Q: The target is a DUF2442 domain-containing protein from Desulfobacter, possibly just one domain of it.

Target sequence: MCANAITAKNRTSFVEPPITPCMPWRIQQLKVLPDYRLFVRFLDGVEGYVNMKQFLFSDRAGIFAKLRDLETFSRATLVYGAVTWPEELDLAPDAMYEQIKASGQWNLDG

Starting antibody Fv: VH: QVQLVQSGAEVRKPGASVKVSCKASGDTSTNYSISWVRQAPGQGLEWMGSIFLSTGYAAYAQKFQGRVTITADESTSTAYMELSSLRSEDTAIYYCARRDDLMYHFESWGKGTLVTVSS VL: DIQMTQSPSTLSASIGDRVTITCRASEGIGYRLAWYQQKPGKAPKLLIYKAKRLESGAPSRFSGSGSGTDFTLTISSLQPDDFATYYCQQNLDGYVTFGGGTKLEIK

Modelled complex:
């Protein structure tokens, strides 16, 4: 039963209510870290790290290759509970959640 | 190019179960999920659920919760979907579809497995 | 669940026409929308991802636009090979829904 799907935006008026998340993989907190890393905390309290360097500098980076520029990488924000960069580049939060829940981090391989 | 090879057509009676397989080849990474999407005759596409190969975690559409079980064997890059308590309305083509863990869309699709439920 | 309302359900058009198909989400989904083409007896094939990015190998006459709740697939000059059913698909947060489909009939 998933009646409480939230289309939350990061706003100054955001309130942290008591929530039973239907889709736990929505991200409520994001911090950009040095060396192509992110810290994320999900609505249900799962938290951990995303390590993107190996992937970004691999042949498989694809549309994400623009994130090799650290200024661009540092512009990560949350849009609808997912990590999003300029020009509509975003990461699926469900895979991120599952990796972080399992091991505390998501190491993107190249 | 990732290719998805599905098991062959199945015929079942109401109340039985069916298990369909989906083997991925061409990319041995475990950084993807397999989804199951069905299409009844003359109808649209209906997502049933997904499994992440690296963790074995499966998520299900609410409509199918309790009747569908999705599993995977990472060593053979094979996902399975088992649907129980079959009804005539479950007659459909069952597709597997692959999604890169970074993305939101299904980049590759199997050819589908026809499951026919008839008395 | 996020409902995807696709219109029209059936569309007839002539070769050379500009064709538009729309898809509306019941809530904002950002750019987390894809378009698929399905021909009779075949699996769906990805055309557009992230609302507006053309899949490698898809014909350049296909384009996608929109964000938030309203999305459009456009075929700039309809070709015989474009006879098919088209589906939009959202995946805001891992729970997937498809539009009802648009059957494009060429005359």
């Amino acid at each position: 039963m998933c009646a409480n799907a939230i289309t939350a935006k990061n706003r100054t008026s955001f309130v942290e209510p008591p929530i039973t998340p239907c889709m736990p993989w929505r991200i409520q907190q994001l911090k950009v870290l040095p060396d192509y890393r992110l810290f994320v905390r999900f609505l249900d309290g799962v938290e951990g790290y995303v390590n993107m360097k190996q992937f970004l500098f691999s042949d498989r980076a694809g549309i994400f290759a623009k994130l090799r520029d650290l200024e661009t990488f540092s512009r990560a924000t949350l849009v609808y509970g997912a990590v999003t960069w300029p020009e509509e580049l975003d990461l699926a939060p469900d895979a991120m959640y599952e990796q972080i829940k399992a091991s505390g981090q998501w190491n993107l391989d190249g | 190019q990732v290719q998805l090879v599905q098991s062959g057509a199945e015929v079942r009676k109401p109340g039985a179960s069916v298990k369909v397989s989906c083997k991925a080849s061409g990319d041995t990474s475990t950084n993807y999920s397999i989804s199951w999407v069905r299409q009844a005759p003359g109808q649209g596409l209906e997502w049933m659920g997904s499994i992440f190969l690296s963790t074995g975690y499966a998520a299900y559409a609410q409509k199918f919760q309790g009747r569908v079980t999705i599993t995977a064997d990472e060593s053979t890059s094979t996902a399975y979907m088992e649907l129980s308590s079959l009804r005539s309305e479950d007659t459909a083509i069952y597709y597997c579809a692959r999604r890169d863990d970074l993305m939101y869309h299904f980049e590759s699709w199997g050819k589908g497995t026809l499951v026919t439920v008839s008395s | 669940d996020i409902q995807m309302t696709q219109s029209p359900s059936t569309l007839s058009a002539s070769i050379g026409d500009r064709v538009t198909i729309t898809c509306r989400a019941s809530e904002g989904i950002g750019y987390r929308l894809a378009w698929y083409q399905q021909k009779p007896g075949k699996a769906p094939k990805l055309l557009i991802y992230k609302a507006k990015r053309l899949e490698s190998g898809a014909p350049s006459r296909f384009s996608g636009s929109g964000s938030g709740t309203d999305f459009t697939l456009t075929i700039s000059s309809l070709q015989p090979d474009d006879f098919a059913t088209y589906y939009c698909q959202q995946n805001l947060d891992g729970y997937v829904t498809f539009g009802g489909g648009t059957k494009l009939e060429i005359k």

Where is the site?

A: It combines a hydrophobic patch around Phe55, Phe64 and Trp106 with an acidic stretch from Glu87 to Glu98. All structures and outcomes here are computed, with nothing measured in a lab. Binder residues are marked VH or VL, unmarked ones are the target's, and numbering runs sequentially along each chain.

Q: The first round is VH F52N/L102I with VL D93Y. VH Phe52 rests on Asp94, Ala95 and Glu98, VH Leu102 fills the patch and bonds to Ala92's backbone, and VL Asp93 pairs with Arg26. What's the likely effect?

A: A predicted loss in binding. The pose shifts, and although VL Tyr93 reaches Trp25, VH Asn52 only grazes Glu98 and VH Ile102 loses Leu91, Trp106 and the backbone bond. Poorer VH packing may be responsible.

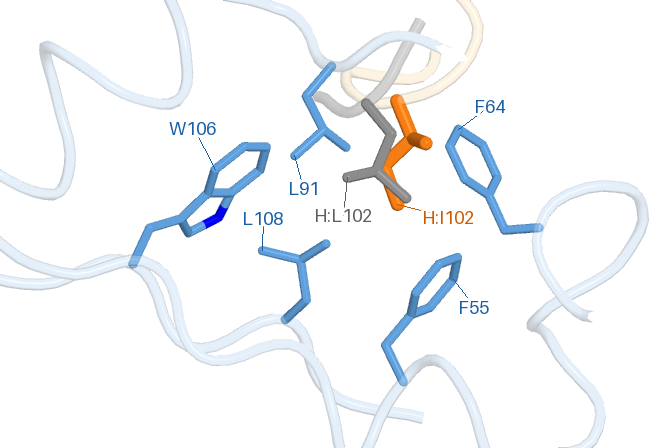
VH L102I near Phe55, Phe64 and Trp106, with the old side chain gray, the new one orange and target residues blue. In every panel, a dashed line is a polar contact in that particular model; the text counts only contacts that most of the models share.

Q: Next is VH R99G with VL R32I/L92V. VH Arg99 forms a salt bridge with Asp94 and VL Arg32 with Asp90, while VL Leu92 touches Tyr80. Which way would binding move?

A: Sharply downward, by prediction. No reliable pose emerges, perhaps because two positive charges facing the acidic stretch disappear.

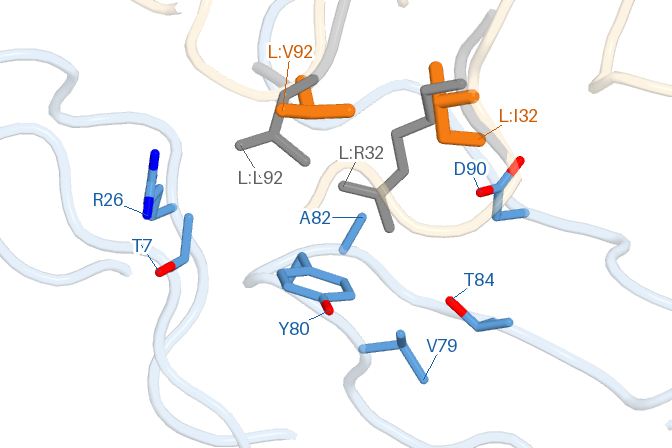
VL R32I/L92V laid onto the earlier pose, near Val79, Tyr80 and Asp90.

Q: What's the verdict on VH R99Y with VL L92R/D93E, where the old residues meet Asp94, Tyr80 and Arg26 respectively?

A: Unfavourable, with much weaker predicted binding. The pose is again uncertain. Both this round and the previous one replace VH Arg99 and VL Leu92, making either suspect.

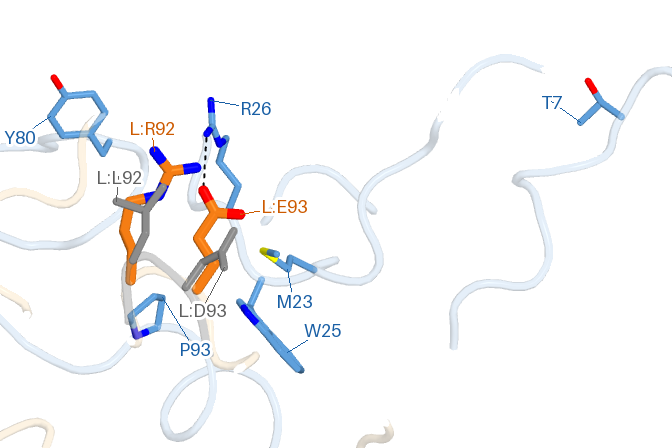
VL L92R/D93E near Met23, Arg26 and Tyr80.

Q: Besides pairing with Asp90, VL Arg32 bonds to the Val79 and Tyr80 backbone. Framework VL Tyr49 grazes Ile63. What's the outcome of VL R32Q/Y49W?

A: A predicted reduction. VL Trp49 contacts Ile63, but the pose shifts and VL Gln32 holds only a hydrogen bond to Asp90. Arginine's charge and reach probably suit this spot better.

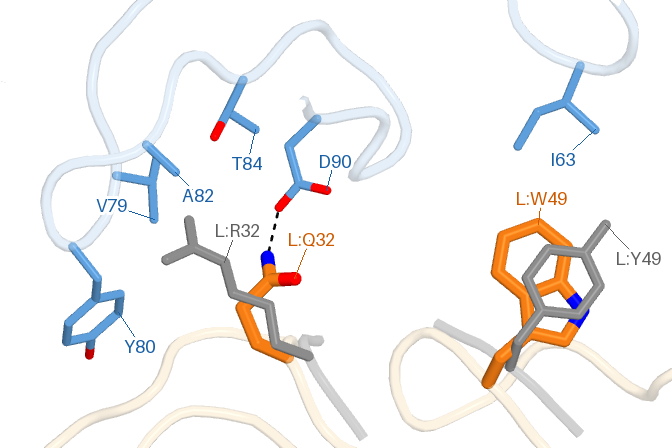
VL R32Q/Y49W near Ile63, Tyr80 and Asp90.

Q: VH Tyr57 leans on Glu98, and VL Gly94 skims Trp25 and Asp94. What's the likely effect of VH Y57R with VL G94K?

A: Binding is predicted to weaken. Both new residues pair with Glu98, but VH Arg57 approaches Lys101, and VL Arg32 loses its Tyr80 bond. Repulsion and disturbed neighbours may outweigh the new salt bridges.

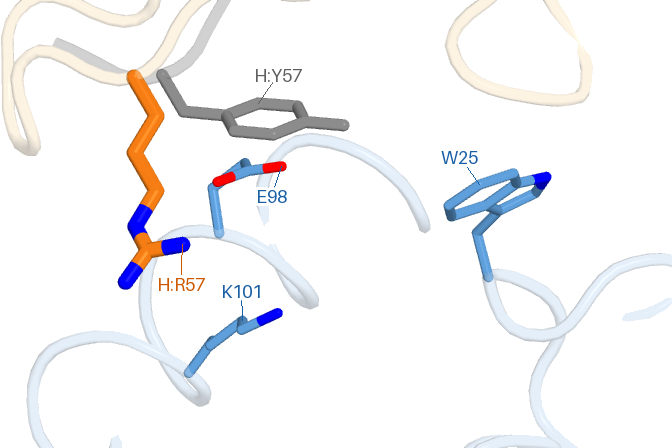
VH Y57R near Trp25, Glu98 and Lys101.

Q: Where would VH L102Y with VL Y31F take binding? VH Leu102 sits in the patch, and VL Tyr31 hydrogen-bonds to Glu88.

A: Upward, by prediction, making this the best design so far. VH Tyr102 keeps Phe55, Phe64, Trp106 and the Ala92 bond, while VL Phe31 lies against Thr84, Glu88 and Asp90. A ring may suit the aromatic patch, though either replacement could be responsible.

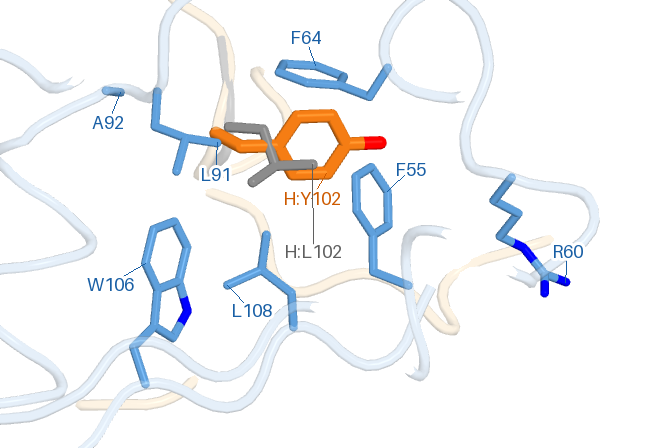
VH L102Y among Phe55, Phe64, Ala92 and Trp106.

Q: On that design, VH Asn31 only brushes Gln99. What's the verdict on VH N31Q?

A: Favourable: predicted binding improves, and this becomes the best design so far. VH Gln31 hydrogen-bonds to Trp106 and the backbone of Asn107 and Asp109, and VH Ser29 gains a bond to Asp109. One extra methylene apparently brings the amide within reach.

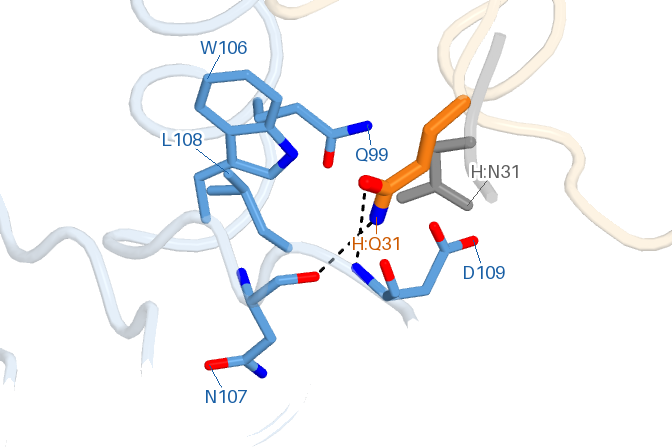
VH N31Q near Trp106, Asn107 and Asp109.

Q: VH Ser54 bonds to Gln99, VH Arg99 pairs with Asp94, and VL Gly94 skims Asp94. What comes of VH S54L/R99Q with VL G94L?

A: A large predicted reduction. VL Leu94 gains a backbone bond to Asp94, but the Gln99 bond and the salt bridge go. Every round replacing VH Arg99 has fared very poorly, which suggests its charge matters, though it never changes alone.

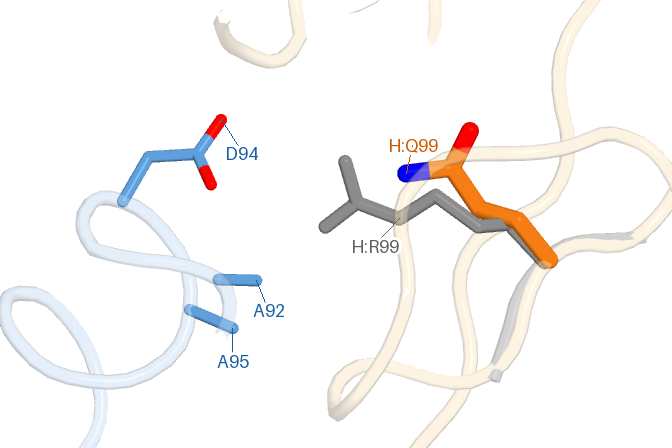
VH R99Q near Ala92, Asp94 and Ala95.

Q: What's the likely effect of VH Y57H/D101Y? VH Tyr57 touches Glu98, and VH Asp101 touches Ala95 and Trp106.

A: No real change is expected, so neither is kept. VH His57 adds a bond to Glu98 and VH Tyr101 reaches Gln99, but neighbouring contacts lapse, possibly cancelling the gains.

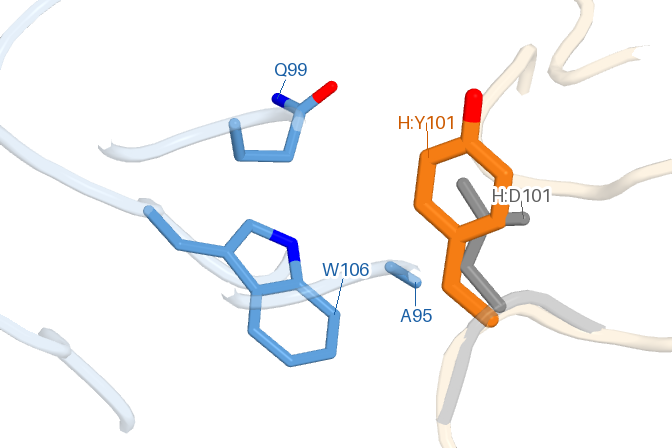
VH D101Y near Ala95, Gln99 and Trp106.

Q: VH Ser29 bonds to Asp109, VH Tyr102 occupies the patch, and VL Asp93 now only skims Met23, Trp25, Arg26 and Asp94. Would VH S29F/Y102P with VL D93N move binding?

A: It stays put in the prediction. VH Phe29 meets Arg60 and Asp109, and VL Asn93 meets Met23 and Trp25. VH Pro102 retains the patch and the Ala92 bond, so an aromatic ring seems optional there.

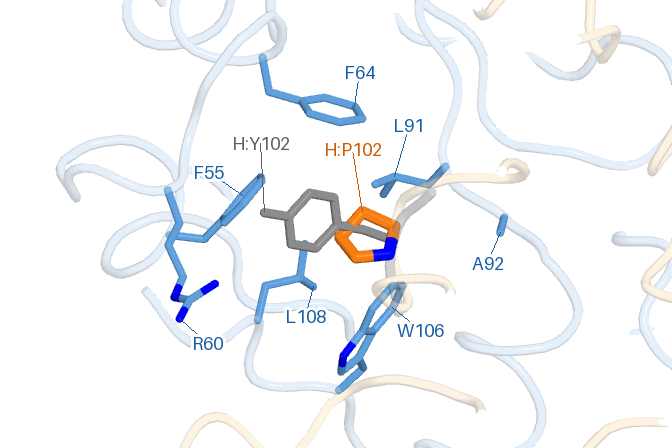
VH Y102P among Phe55, Phe64, Ala92 and Trp106.

Q: VH Thr55 rests on Glu98 and Gln99, while VL Ile29 has no lasting contact. What's the verdict on VH T55Y with VL I29Y?

A: Unfavourable, with weaker predicted binding. VH Tyr55 keeps the same partners and VL Tyr29 reaches Arg26, but VH Gln31 loses its Trp106 bond. The added bulk may disturb the loops.

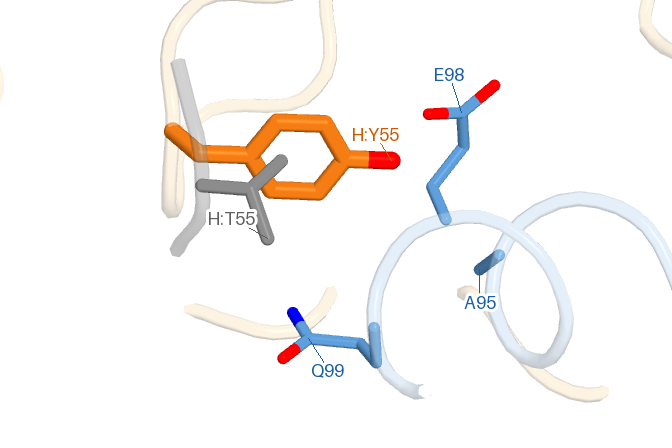
VH T55Y near Ala95, Glu98 and Gln99.

Q: What's the outcome of VH S54N alone, given VH Ser54's bond to Gln99?

A: No meaningful predicted shift, and it isn't kept. VH Asn54 bonds to Gln99 too, so either small polar side chain seems adequate.

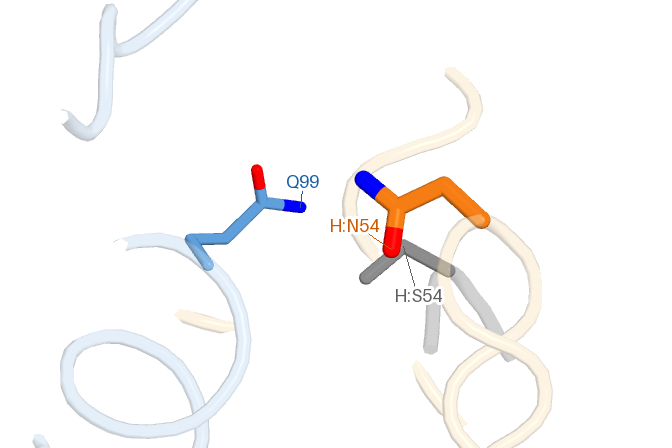
VH S54N beside Gln99.

Q: VH Tyr57 touches Glu98, VH Asp100 currently pairs with Arg60, and VL Gly28 grazes Tyr80. What's the likely effect of VH Y57G/D100N with VL G28Q?

A: Predicted binding stays about the same. The Arg60 pairing and most of the packing at VH 57 go, perhaps offset by new bonds from VL Gln28 to Tyr80 and VH Thr55 to Glu98.

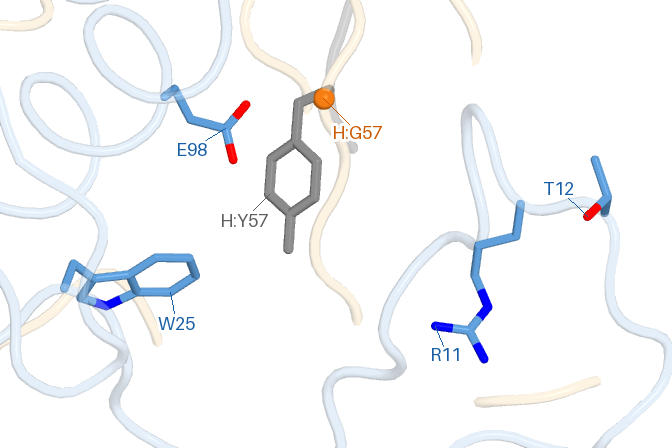
VH Y57G near Trp25 and Glu98.

Q: VH Ser54 bonds to Gln99. VL Arg53 touches Ile63 and bonds to Glu87's backbone, close to the like-charged Lys66. Which way would VH S54D with VL R53D move binding?

A: Downward, by prediction. VH Asp54 keeps the Gln99 bond, but VL Asp53 loses touch with the target. A short acid probably suits the surroundings of Glu87 and Glu88 poorly.

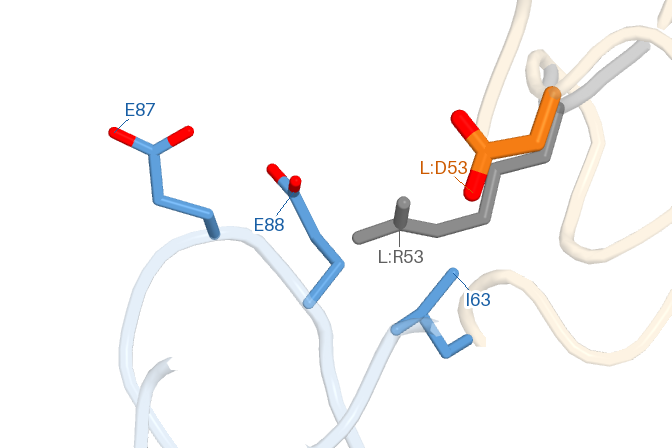
VL R53D near Ile63, Glu87 and Glu88.

Q: What's the verdict on VL R53S alone, at that same contact with Ile63 and Glu87?

A: Unfavourable: predicted binding weakens. VL Ser53 makes no lasting contact either. Since a neutral residue also does worse, arginine's reach or charge appears useful despite Lys66.

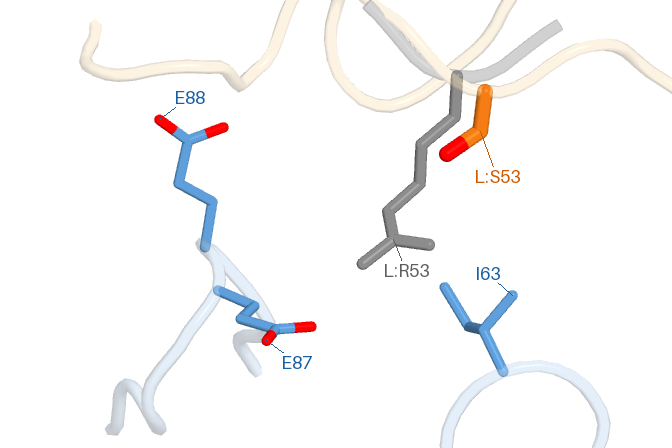
VL R53S near Ile63, Glu87 and Glu88.

Q: VH Tyr104 lies along Asp90 to Pro93, bonding to Asp90 and Leu91, and VL Asp93 skims the area around Arg26. What comes of VH Y104L with VL D93Y?

A: No meaningful predicted shift. VH Leu104 keeps only Ala92, while VL Tyr93 contacts Arg26 and bonds to Tyr80's backbone, which may compensate.

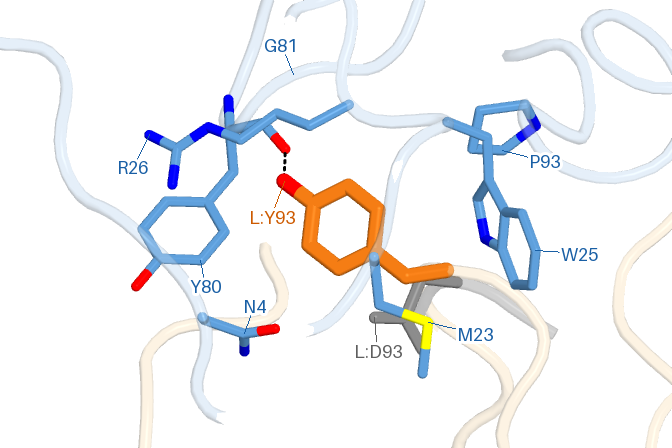
VL D93Y near Trp25, Arg26 and Tyr80.

Q: VH Ser54 meets Gln99, VH Tyr57 meets Glu98, and VH Ala59 has no lasting contact. What's the likely effect of VH S54N/Y57H/A59L?

A: A predicted gain in binding, so all three are kept. VH Asn54 holds Gln99, VH His57 and Thr55 bond to Glu98, and VH Leu59 reaches Trp25. The first two replacements appeared in neutral rounds, which points toward the leucine, though they may act together.

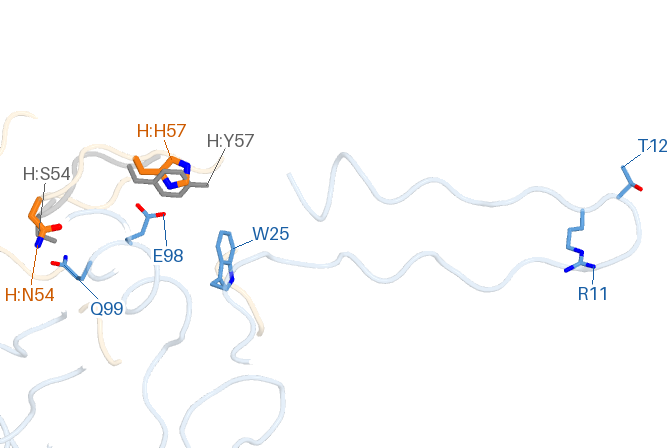
VH S54N/Y57H near Trp25, Glu98 and Gln99.

Q: Which design is best overall?

A: That one, carrying VH N31Q/S54N/Y57H/A59L/L102Y and VL Y31F. Its interface is confidently modelled, and its predicted binding is far better than the start's.

Final sequence: VH: QVQLVQSGAEVRKPGASVKVSCKASGDTSTQYSISWVRQAPGQGLEWMGSIFLNTGHALYAQKFQGRVTITADESTSTAYMELSSLRSEDTAIYYCARRDDYMYHFESWGKGTLVTVSS VL: DIQMTQSPSTLSASIGDRVTITCRASEGIGFRLAWYQQKPGKAPKLLIYKAKRLESGAPSRFSGSGSGTDFTLTISSLQPDDFATYYCQQNLDGYVTFGGGTKLEIK

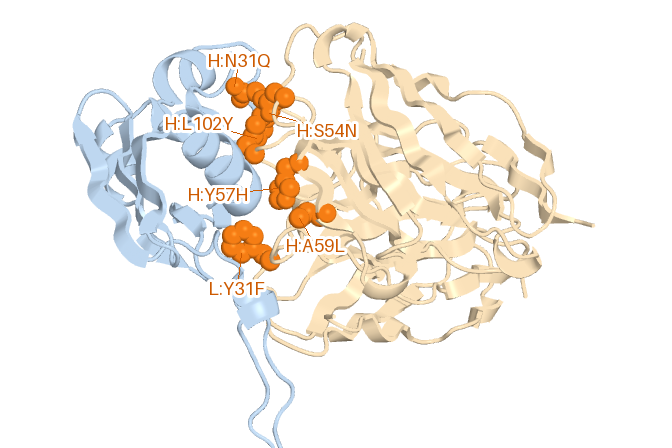
The final complex, target pale blue and binder pale orange, with side chains that differ from the start as orange spheres.

Q: What does this target want from a binder?

A: The predictions favor positive charges along the acidic stretch: VH Arg99 at Asp94, VL Arg32 and Lys50 at Asp90, and VL Lys52 at Glu88. VL Arg53, spanning Ile63 and Glu87, has the most direct support. At VH 102 they favor a side chain that covers Phe55 and Phe64 while preserving the Ala92 backbone bond, with VH Phe52 packed nearby.

Around the rim, they favor glutamine at VH 31 to reach Trp106 and Asp109, a small polar residue at VH 54 for Gln99, and probably a hydrophobic one at VH 59 for Trp25. Avoid shortening VL Arg53 and, on evidence from combined replacements, removing VH Arg99 or VL Arg32, crowding Glu98 with positive charges, or adding bulk at VH 55 and VL 29.